Researcher: The target is a bacterial enoyl-CoA hydratase, with this sequence: MSEHVKIERKDGLLAIRLARPERRNAITVAMYAALADAIEDASDDPQVRVITLAGEGEDFTAGNDLGDFLQAMPDPGSGEDISVWRLLRALARNPVPLVAAVHGNAVGIGTTMLFHCDFVLAEEGCRMVMPFVDLGLVPEAASSLIMPRLSGRRRAARHILLGDPFGPSDALEMGVASHVVPKGQLRAACDTLVGRLLAKPPESLRQTQALLRREATAEILERMELENSHFAARLQSDEVKQAIAAFFAARAKA

The binder is a three-helix minibinder of 64 residues, starting from this sequence: SLRRRLARELNDAVDELMDSPSRGVRERAAERALKAFLQAVENGFDDPLSAFARFVASARYFVR

This is the structural model for those sequences.
């Protein structure tokens, strides 16, 4: 359980907030574990009918954080699962309607986790970015499978190969977002959407959501494994070493 | 252990690199961070490297 992930249960809603605004909600190992626990527990709980995910402060999330991650990583060979992979598998398997409310920046996993949400509310001014190739890496979260299917191969290539950020209008056009919301209205829009979902017949809603997933879960999990194996190989490449060195040099000069 | 020491050295150096207002301090931190990173690669510490690479991918967007 992490103090930087706030969870509230009320009237069939499980509301999850990333609460580390001083670090732009960069996600630590403890936060990944808390998110995975919350999603897994909700998946098994018939009283949970809708899940929301939002961030406190100016950003949704800056993505992965190094800090606590290194201290909490399992020992090699322990058999313990890496918490980011627990979360991603939990998202892929989740049978409960999931709503993401996105404002500010959504970086790396902050964007790729959205492909696993049933609704994404994008506040005006938000920016989404997947900067993996620029660092010599490959993408995650089965985004290499999901985004071409969702948005078309050319839109996926622009944002995955080139790493171009995109805003709410492009997110809506590409099917990454379900709604674009005026600045300052994200919380109210999210509350309205949740209210509409909670007003539906709960068994019909759950079964319809399962039909929309079209039993793609196994294919998504297999793609995540393929991406992870390529990612591990990239860590040994000269390209990653050079990109890391360049990042350090640029930050030192800034 | 070596794994834990390199992870701590990398974390401490990166924190100093990201947070210090002094260019000289940041430059020395960058050298320590790179050394620790390359040693982790040489020793095959994939879990710390994966976590670190994912962090840099995200942090790069917020650093000009």
């Amino acid at each position: 359980m992490s103090e930087h992930v706030k969870i509230e249960r009320k009237d069939g809603l499980l509301a999850i907030r990333l609460a580390r605004p001083e670090r732009r909600n960069a996600i630590t190992v403890a936060m990944y574990a808390a998110l995975a626990d919350a999603i897994e527990d909700a998946s098994d709980d018939p009283q949970v009918r809708v899940i929301t995910l939002a961030g406190e402060g100016e950003d949704f999330t800056a993505g992965n954080d190094l800090g606590d991650f290194l201290q909490a990583m399992p020992d090699p060979g322990s058999g313990e699962d890496i918490s980011v992979w627990r979360l991603l598998r939990a998202l892929a398997r989740n049978p409960v309607p999931l709503v993401a409310a996105v404002h500010g920046n959504a970086v790396g996993i902050g964007t790729t986790m959205l492909f696993h949400c049933d609704f994404v509310l994008a506040e005006e001014g938000c920016r989404m970015v997947m900067p993996f190739v620029d660092l010599g890496l490959v993408p995650e979260a089965a985004s290499s499978l999901i985004m071409p299917r969702l948005s078309g191969r050319r839109r996926a290539a622009r944002h995955i190969l080139l790493g171009d950020p995109f805003g709410p209008s492009d997110a809506l056009e590409m099917g990454v977002a379900s709604h674009v919301v005026p600045k300052g209205q994200l919380r109210a829009a999210c509350d309205t959407l949740v209210g509409r979902l909670l007003a539906k017949p709960p068994e019909s809603l759950r079964q319809t959501q399962a039909l929309l997933r079209r039993e793609a879960t196994a294919e998504i999990l297999e793609r995540m494994e393929l991406e992870n194996s390529h990612f591990a190989a990239r860590l040994q490449s000269d390209e990653v070493k050079q990109a890391i060195a360049a990042f350090f040099a640029a930050r030192a000069k800034a | 252990s070596l794994r834990r020491r390199l992870a701590r050295e990398l974390n401490d150096a990166v924190d100093e690199l990201m947070d210090s207002p002094s260019r000289g301090v940041r430059e020395r931190a960058a050298e320590r961070a790179l050394k620790a990173f390359l040693q982790a690669v040489e020793n095959g510490f994939d879990d710390p490297l994966s976590a670190f690479a994912r962090f840099v991918a995200s942090a790069r967007y917020f650093v000009r």

Where does it sit?

Modeller: It lies against the target's C-terminal helical region, around I244, F247 and F248, and reaches across to the loop around L66 and the strands carrying V107 and R127. All structures and changes in binding here come from a computational assessment of predicted interfaces, not from measurement. Each step is compared with the template, meaning the best design so far.

Researcher: What happens with V to A at position 56 and Y to D at position 61?

Modeller: Predicted affinity decreases, so the template stays. Binder V56 touches target L135, I244 and F247, whereas alanine reaches only F247. Binder Y61 hydrogen-bonds to target N105 and R127, while aspartate hardly reaches the strands. Either shortened side chain could be responsible.

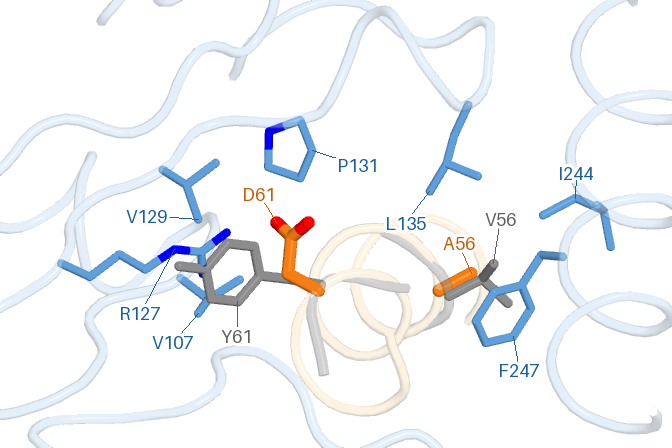
V to A at position 56 and Y to D at position 61, with old side chains gray, new ones orange and target residues, including R127, L135 and F247, blue. In every panel, a dashed line is a polar contact in that particular model; the description keeps to bonds found in a majority of the models.

Researcher: And L to E at position 17 with Y to K at position 61?

Modeller: This is expected to be a much weaker binder. No reliable pose emerges, so the new contacts are unknown. Charge may be unwelcome where binder L17 meets target F248, or lysine may be repelled by target R127.

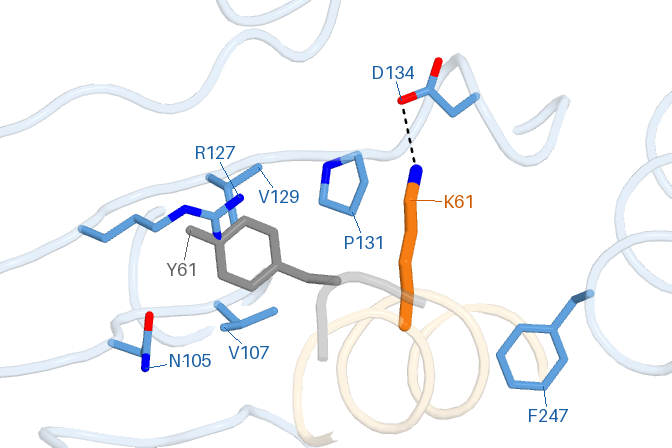
Y to K at position 61, with target N105, V107, R127 and V129.

Researcher: What about L to Y at position 17 alone?

Modeller: Computed binding goes down sharply. Leucine nestles against target F248, R251 and A252, with a backbone hydrogen bond to R251. Tyrosine keeps only the packing against R251, and the binder shifts, losing its contacts with target P74 and P76. The ring is probably too bulky here.

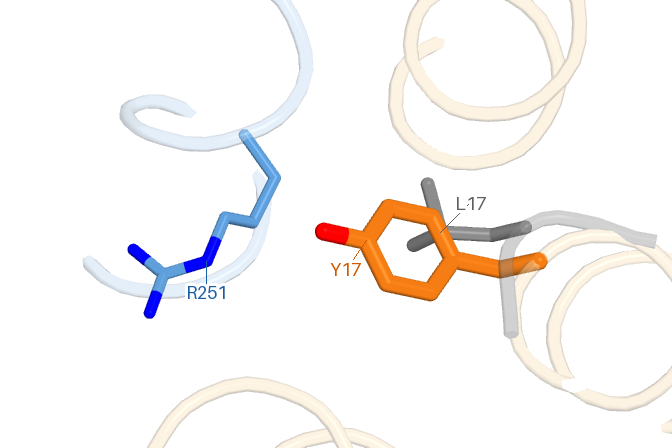
L to Y at position 17 beside target R251, with the old binder laid onto the new pose.

Researcher: What does A to I at position 57 do?

Modeller: Predicted affinity increases, and this becomes the template. Alanine, on the third helix, only grazes target P131 and L135. Isoleucine packs against both, plus target F132 and L137, apparently filling a hydrophobic hollow.

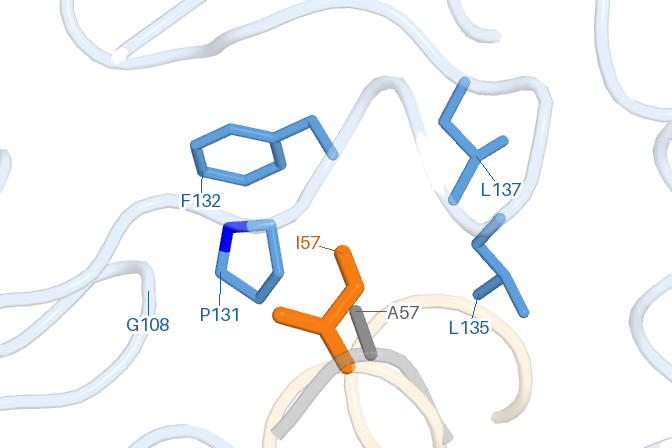
A to I at position 57, with target P131, F132, L135 and L137.

Researcher: How about R to G at position 26?

Modeller: The predicted effect is strongly negative. Binder R26, on the second helix, hydrogen-bonds to the backbone of target R251 and A252, while glycine makes no lasting contact. Binder M18 also loses its backbone bond to target R251. Arginine seems to secure the end of the target's helix, and glycine may also loosen the binder's own.

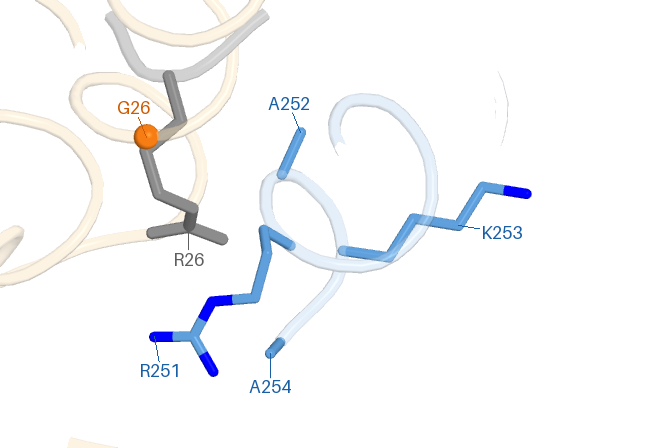
R to G at position 26, with target R251, A252, K253 and A254.

Researcher: And F to L at position 55 with R to M at position 60?

Modeller: The pair is predicted to be deleterious. Leucine keeps the ring's contacts with target D65 and L66 and adds N64 and F69. Methionine keeps target L135 and F247 and adds D134. Binder A51 loses a backbone hydrogen bond to target N64, but the contacts don't clearly explain the decline.

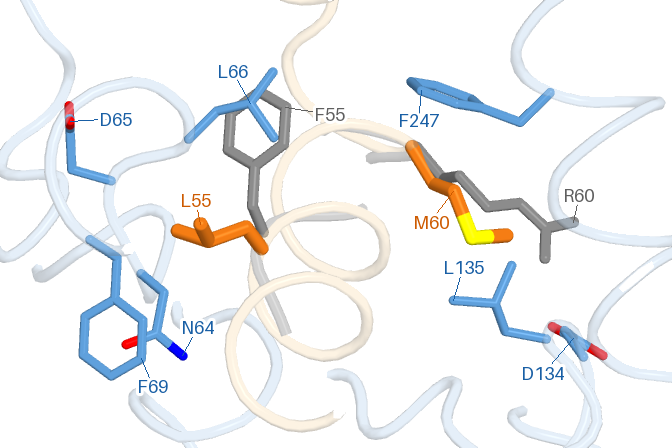
F to L at position 55 and R to M at position 60, with target D65, L66, D134 and F247.

Researcher: What comes of V to R at position 41 with F to L at position 52?

Modeller: Computed binding goes up, and both swaps enter the template. Like valine, arginine rests against target Q236 and K241, but it also hydrogen-bonds to the backbone of L235, Q236 and S237. Binder L52 keeps target I244 and F248 while giving up L66. The added bonds may help, as may the smaller side chain; this step can't separate them.

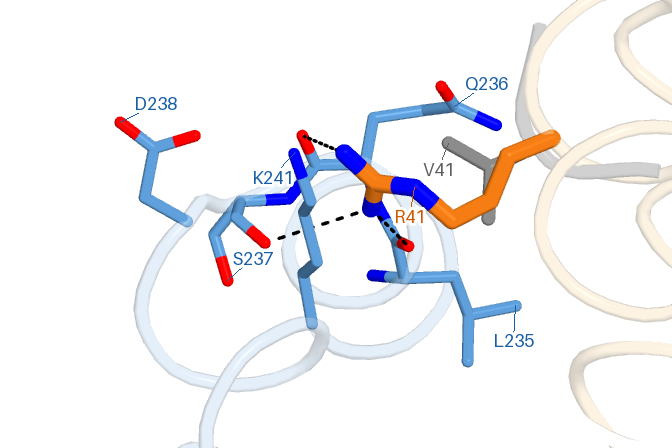
V to R at position 41, with target L235, Q236, S237 and K241.

Researcher: What about R to V at position 41 with Y to E at position 61?

Modeller: The predicted effect is neutral, so the template stays. Valine gives up those backbone bonds. Glutamate, like tyrosine, touches target V107 and V129, and it forms a salt bridge with R127. A loss and a gain may cancel, or both may be small.

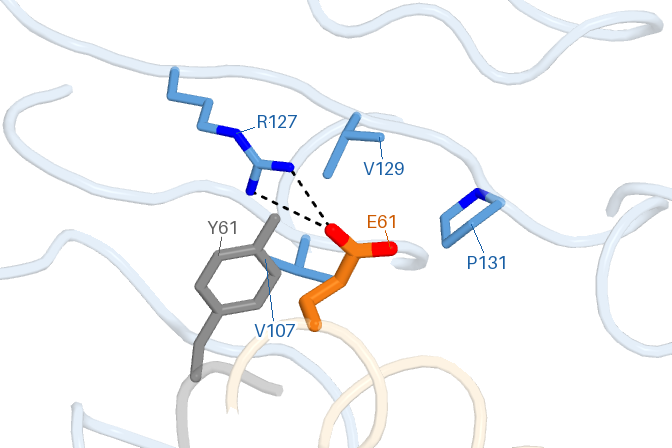
Y to E at position 61 near target V107, R127 and V129, with the old binder laid onto the new pose.

Researcher: And R to L at position 26?

Modeller: Predicted affinity decreases steeply. Leucine only brushes target R251 and A252, and its side chain cannot hydrogen-bond to their backbone. Since leucine suits a helix yet fares badly like glycine, arginine's reach and hydrogen bonds are probably what matter.

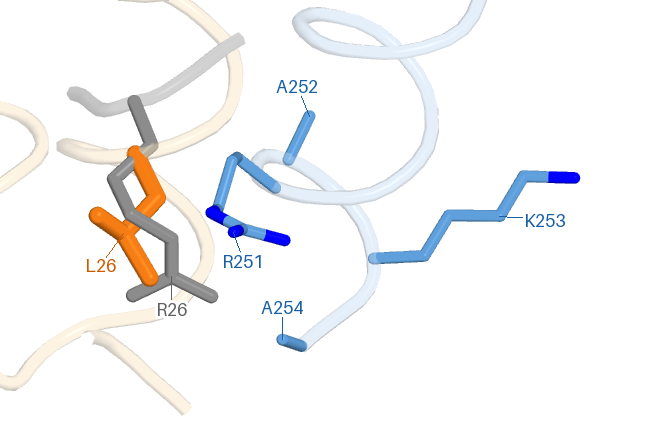
R to L at position 26, with target R251, A252, K253 and A254.

Researcher: How does N to W at position 11 fare with Y to E at position 61?

Modeller: This is expected to be a stronger binder, and it becomes the template. On the first helix, asparagine's hydrogen bond to the backbone of target G67 gives way to a broad ring lying against L66 and G67. Binder E61 again pairs with target R127. Either swap could contribute.

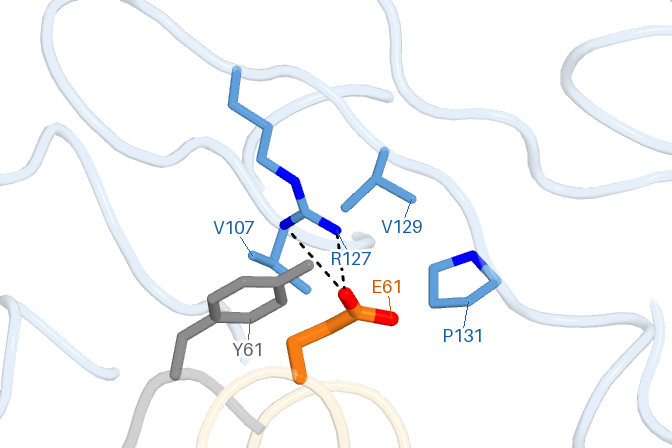
Y to E at position 61 near target R127, V129 and P131, with the old binder laid onto the new pose.

Researcher: What does D to K at position 47 do?

Modeller: Computed binding holds about level, and the swap isn't kept. Aspartate touches target M73, whereas lysine reaches P74 and I82. Neither forms a salt bridge, which may be why reversing the charge matters little.

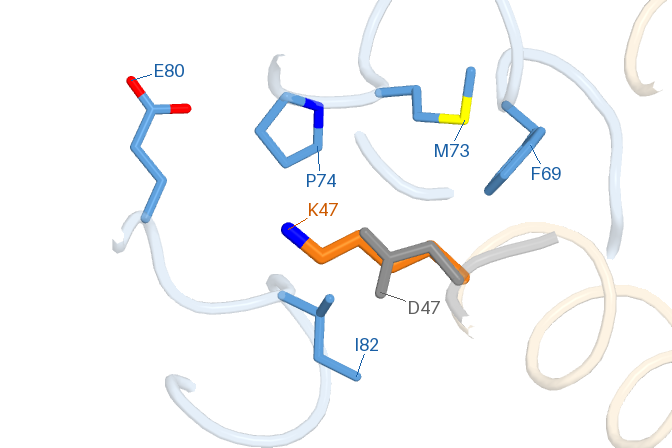
D to K at position 47, with target M73, P74 and I82.

Researcher: And E to R at position 61?

Modeller: The predicted effect is negative. The salt bridge to target R127 disappears along with the packing against V107, V129 and P131, and arginine finds no stable partner. Repulsion between the two arginines is a likely cause.

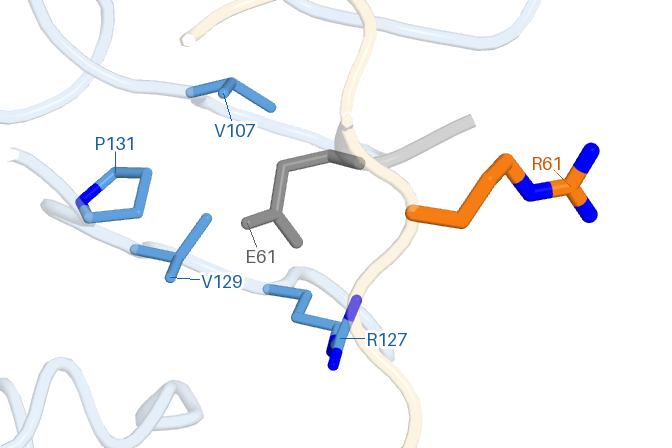
E to R at position 61, with target V107, R127, V129 and P131.

Researcher: What about V to M at position 14 with A to L at position 51?

Modeller: Together they are predicted to be neutral, so neither is kept. Methionine touches target L66 and F248, as valine does. Leucine adds target L66 to alanine's contact with F69, but binder L52 loses target F248 and binder W11 loses target G67. The extra bulk seems merely to redistribute packing.

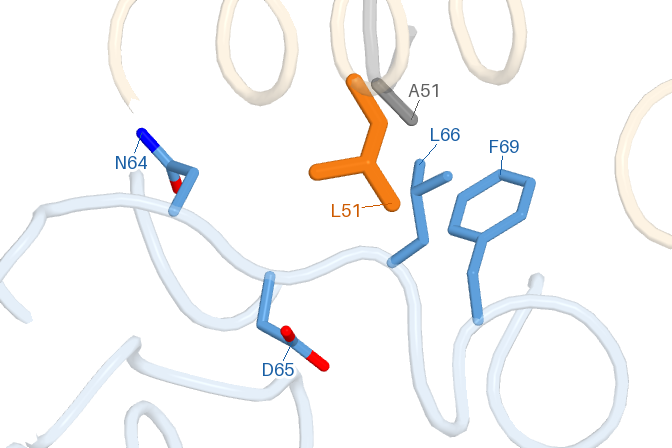
A to L at position 51, with target N64, D65, L66 and F69.

Researcher: And L to F at position 34 with R to H at position 54?

Modeller: Predicted affinity is essentially unchanged, and the template stands. Phenylalanine keeps target A245 and F248 and adds K241. Histidine stays against target N64 and F231 and replaces the salt bridge to E140 with a hydrogen bond, perhaps an adequate substitute.

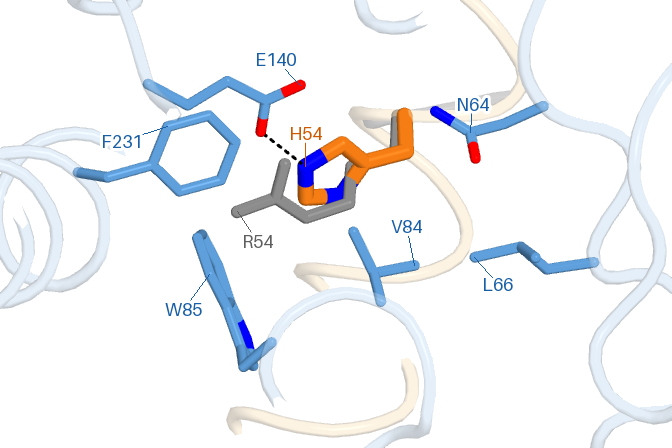
R to H at position 54, with target N64, E140 and F231.

Researcher: What happens with E to Y at position 61?

Modeller: Computed binding stays about the same, so binder E61 remains. Tyrosine loses the salt bridge but lies against target V107, R127 and V129. Because undoing this swap costs so little, the earlier gain from changing positions 11 and 61 together probably owes more to binder W11.

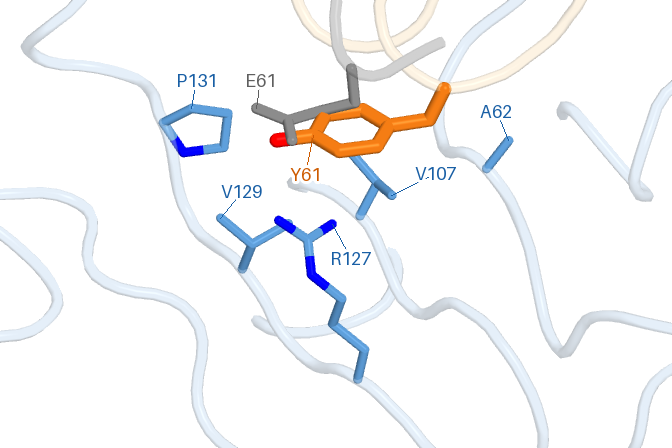
E to Y at position 61, with target V107, R127 and V129.

Researcher: How about A to F at position 51?

Modeller: This is expected to be a comparable binder, and alanine stays. The ring extends beyond target F69 to V29, Y32, N64 and L66, while contacts elsewhere with target G67, M73 and K241 drop away. There seems to be room here, but no net reward for filling it.

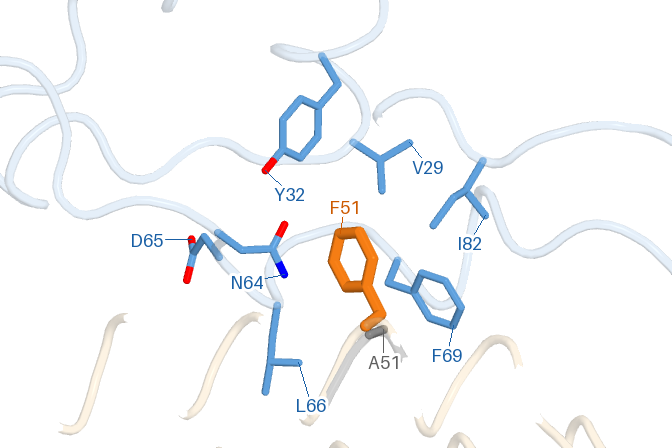
A to F at position 51, with target V29, Y32, N64, L66 and F69.

Researcher: And R to M at position 8 with R to Y at position 54?

Modeller: The predicted effect is neutral, leaving the template as it is. Methionine touches target L70 just as arginine does. Tyrosine loses the salt bridge to target E140 but keeps N64 and F231 and adds L66, suggesting that the bridge is replaceable.

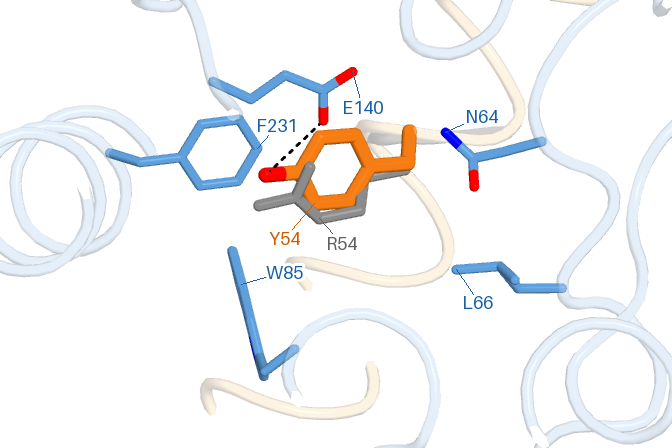
R to Y at position 54, with target N64, L66, E140 and F231.

Researcher: Which design is best overall?

Modeller: The template carrying W11, R41, L52, I57 and E61. It is expected to be a far stronger binder than the start, and its interface is predicted with confidence. Its sequence is: SLRRRLARELWDAVDELMDSPSRGVRERAAERALKAFLQARENGFDDPLSALARFVISAREFVR

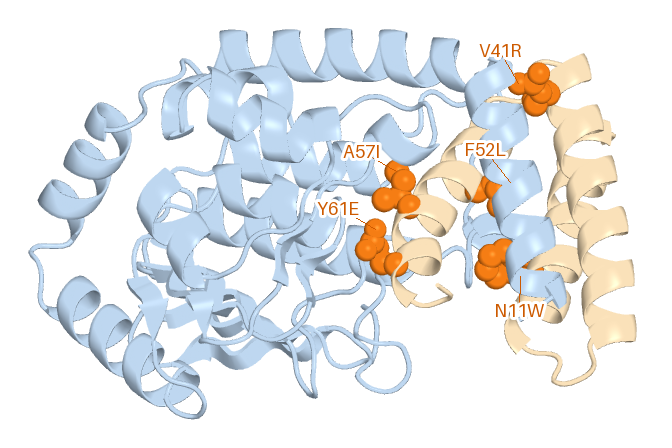
The whole final complex, with the target pale blue, the binder pale orange and side chains that differ from the start as orange spheres.

Researcher: So what does this target want from a binder?

Modeller: The predictions favor well-fitted hydrophobic packing, edged by hydrogen bonds to the target's backbone. The clearest preferences are isoleucine at binder position 57, against target P131, F132, L135 and L137; leucine at 17, against target F248; and arginine at 26, bonding to the target's C-terminal backbone. Tryptophan at 11 probably helps by covering target L66 and G67. Binder R41 and L52 are favored as a pair, and the case for keeping binder V56, F55 and R60 also rests on combined swaps.

At binder position 61, facing target R127, glutamate and tyrosine serve about equally. Binder positions 8, 14, 34, 47, 51 and 54 tolerate the alternatives tried without predicted gain. The predictions argue against a positive charge at 61, a bulky ring at 17, and giving up arginine's hydrogen bonds at 26.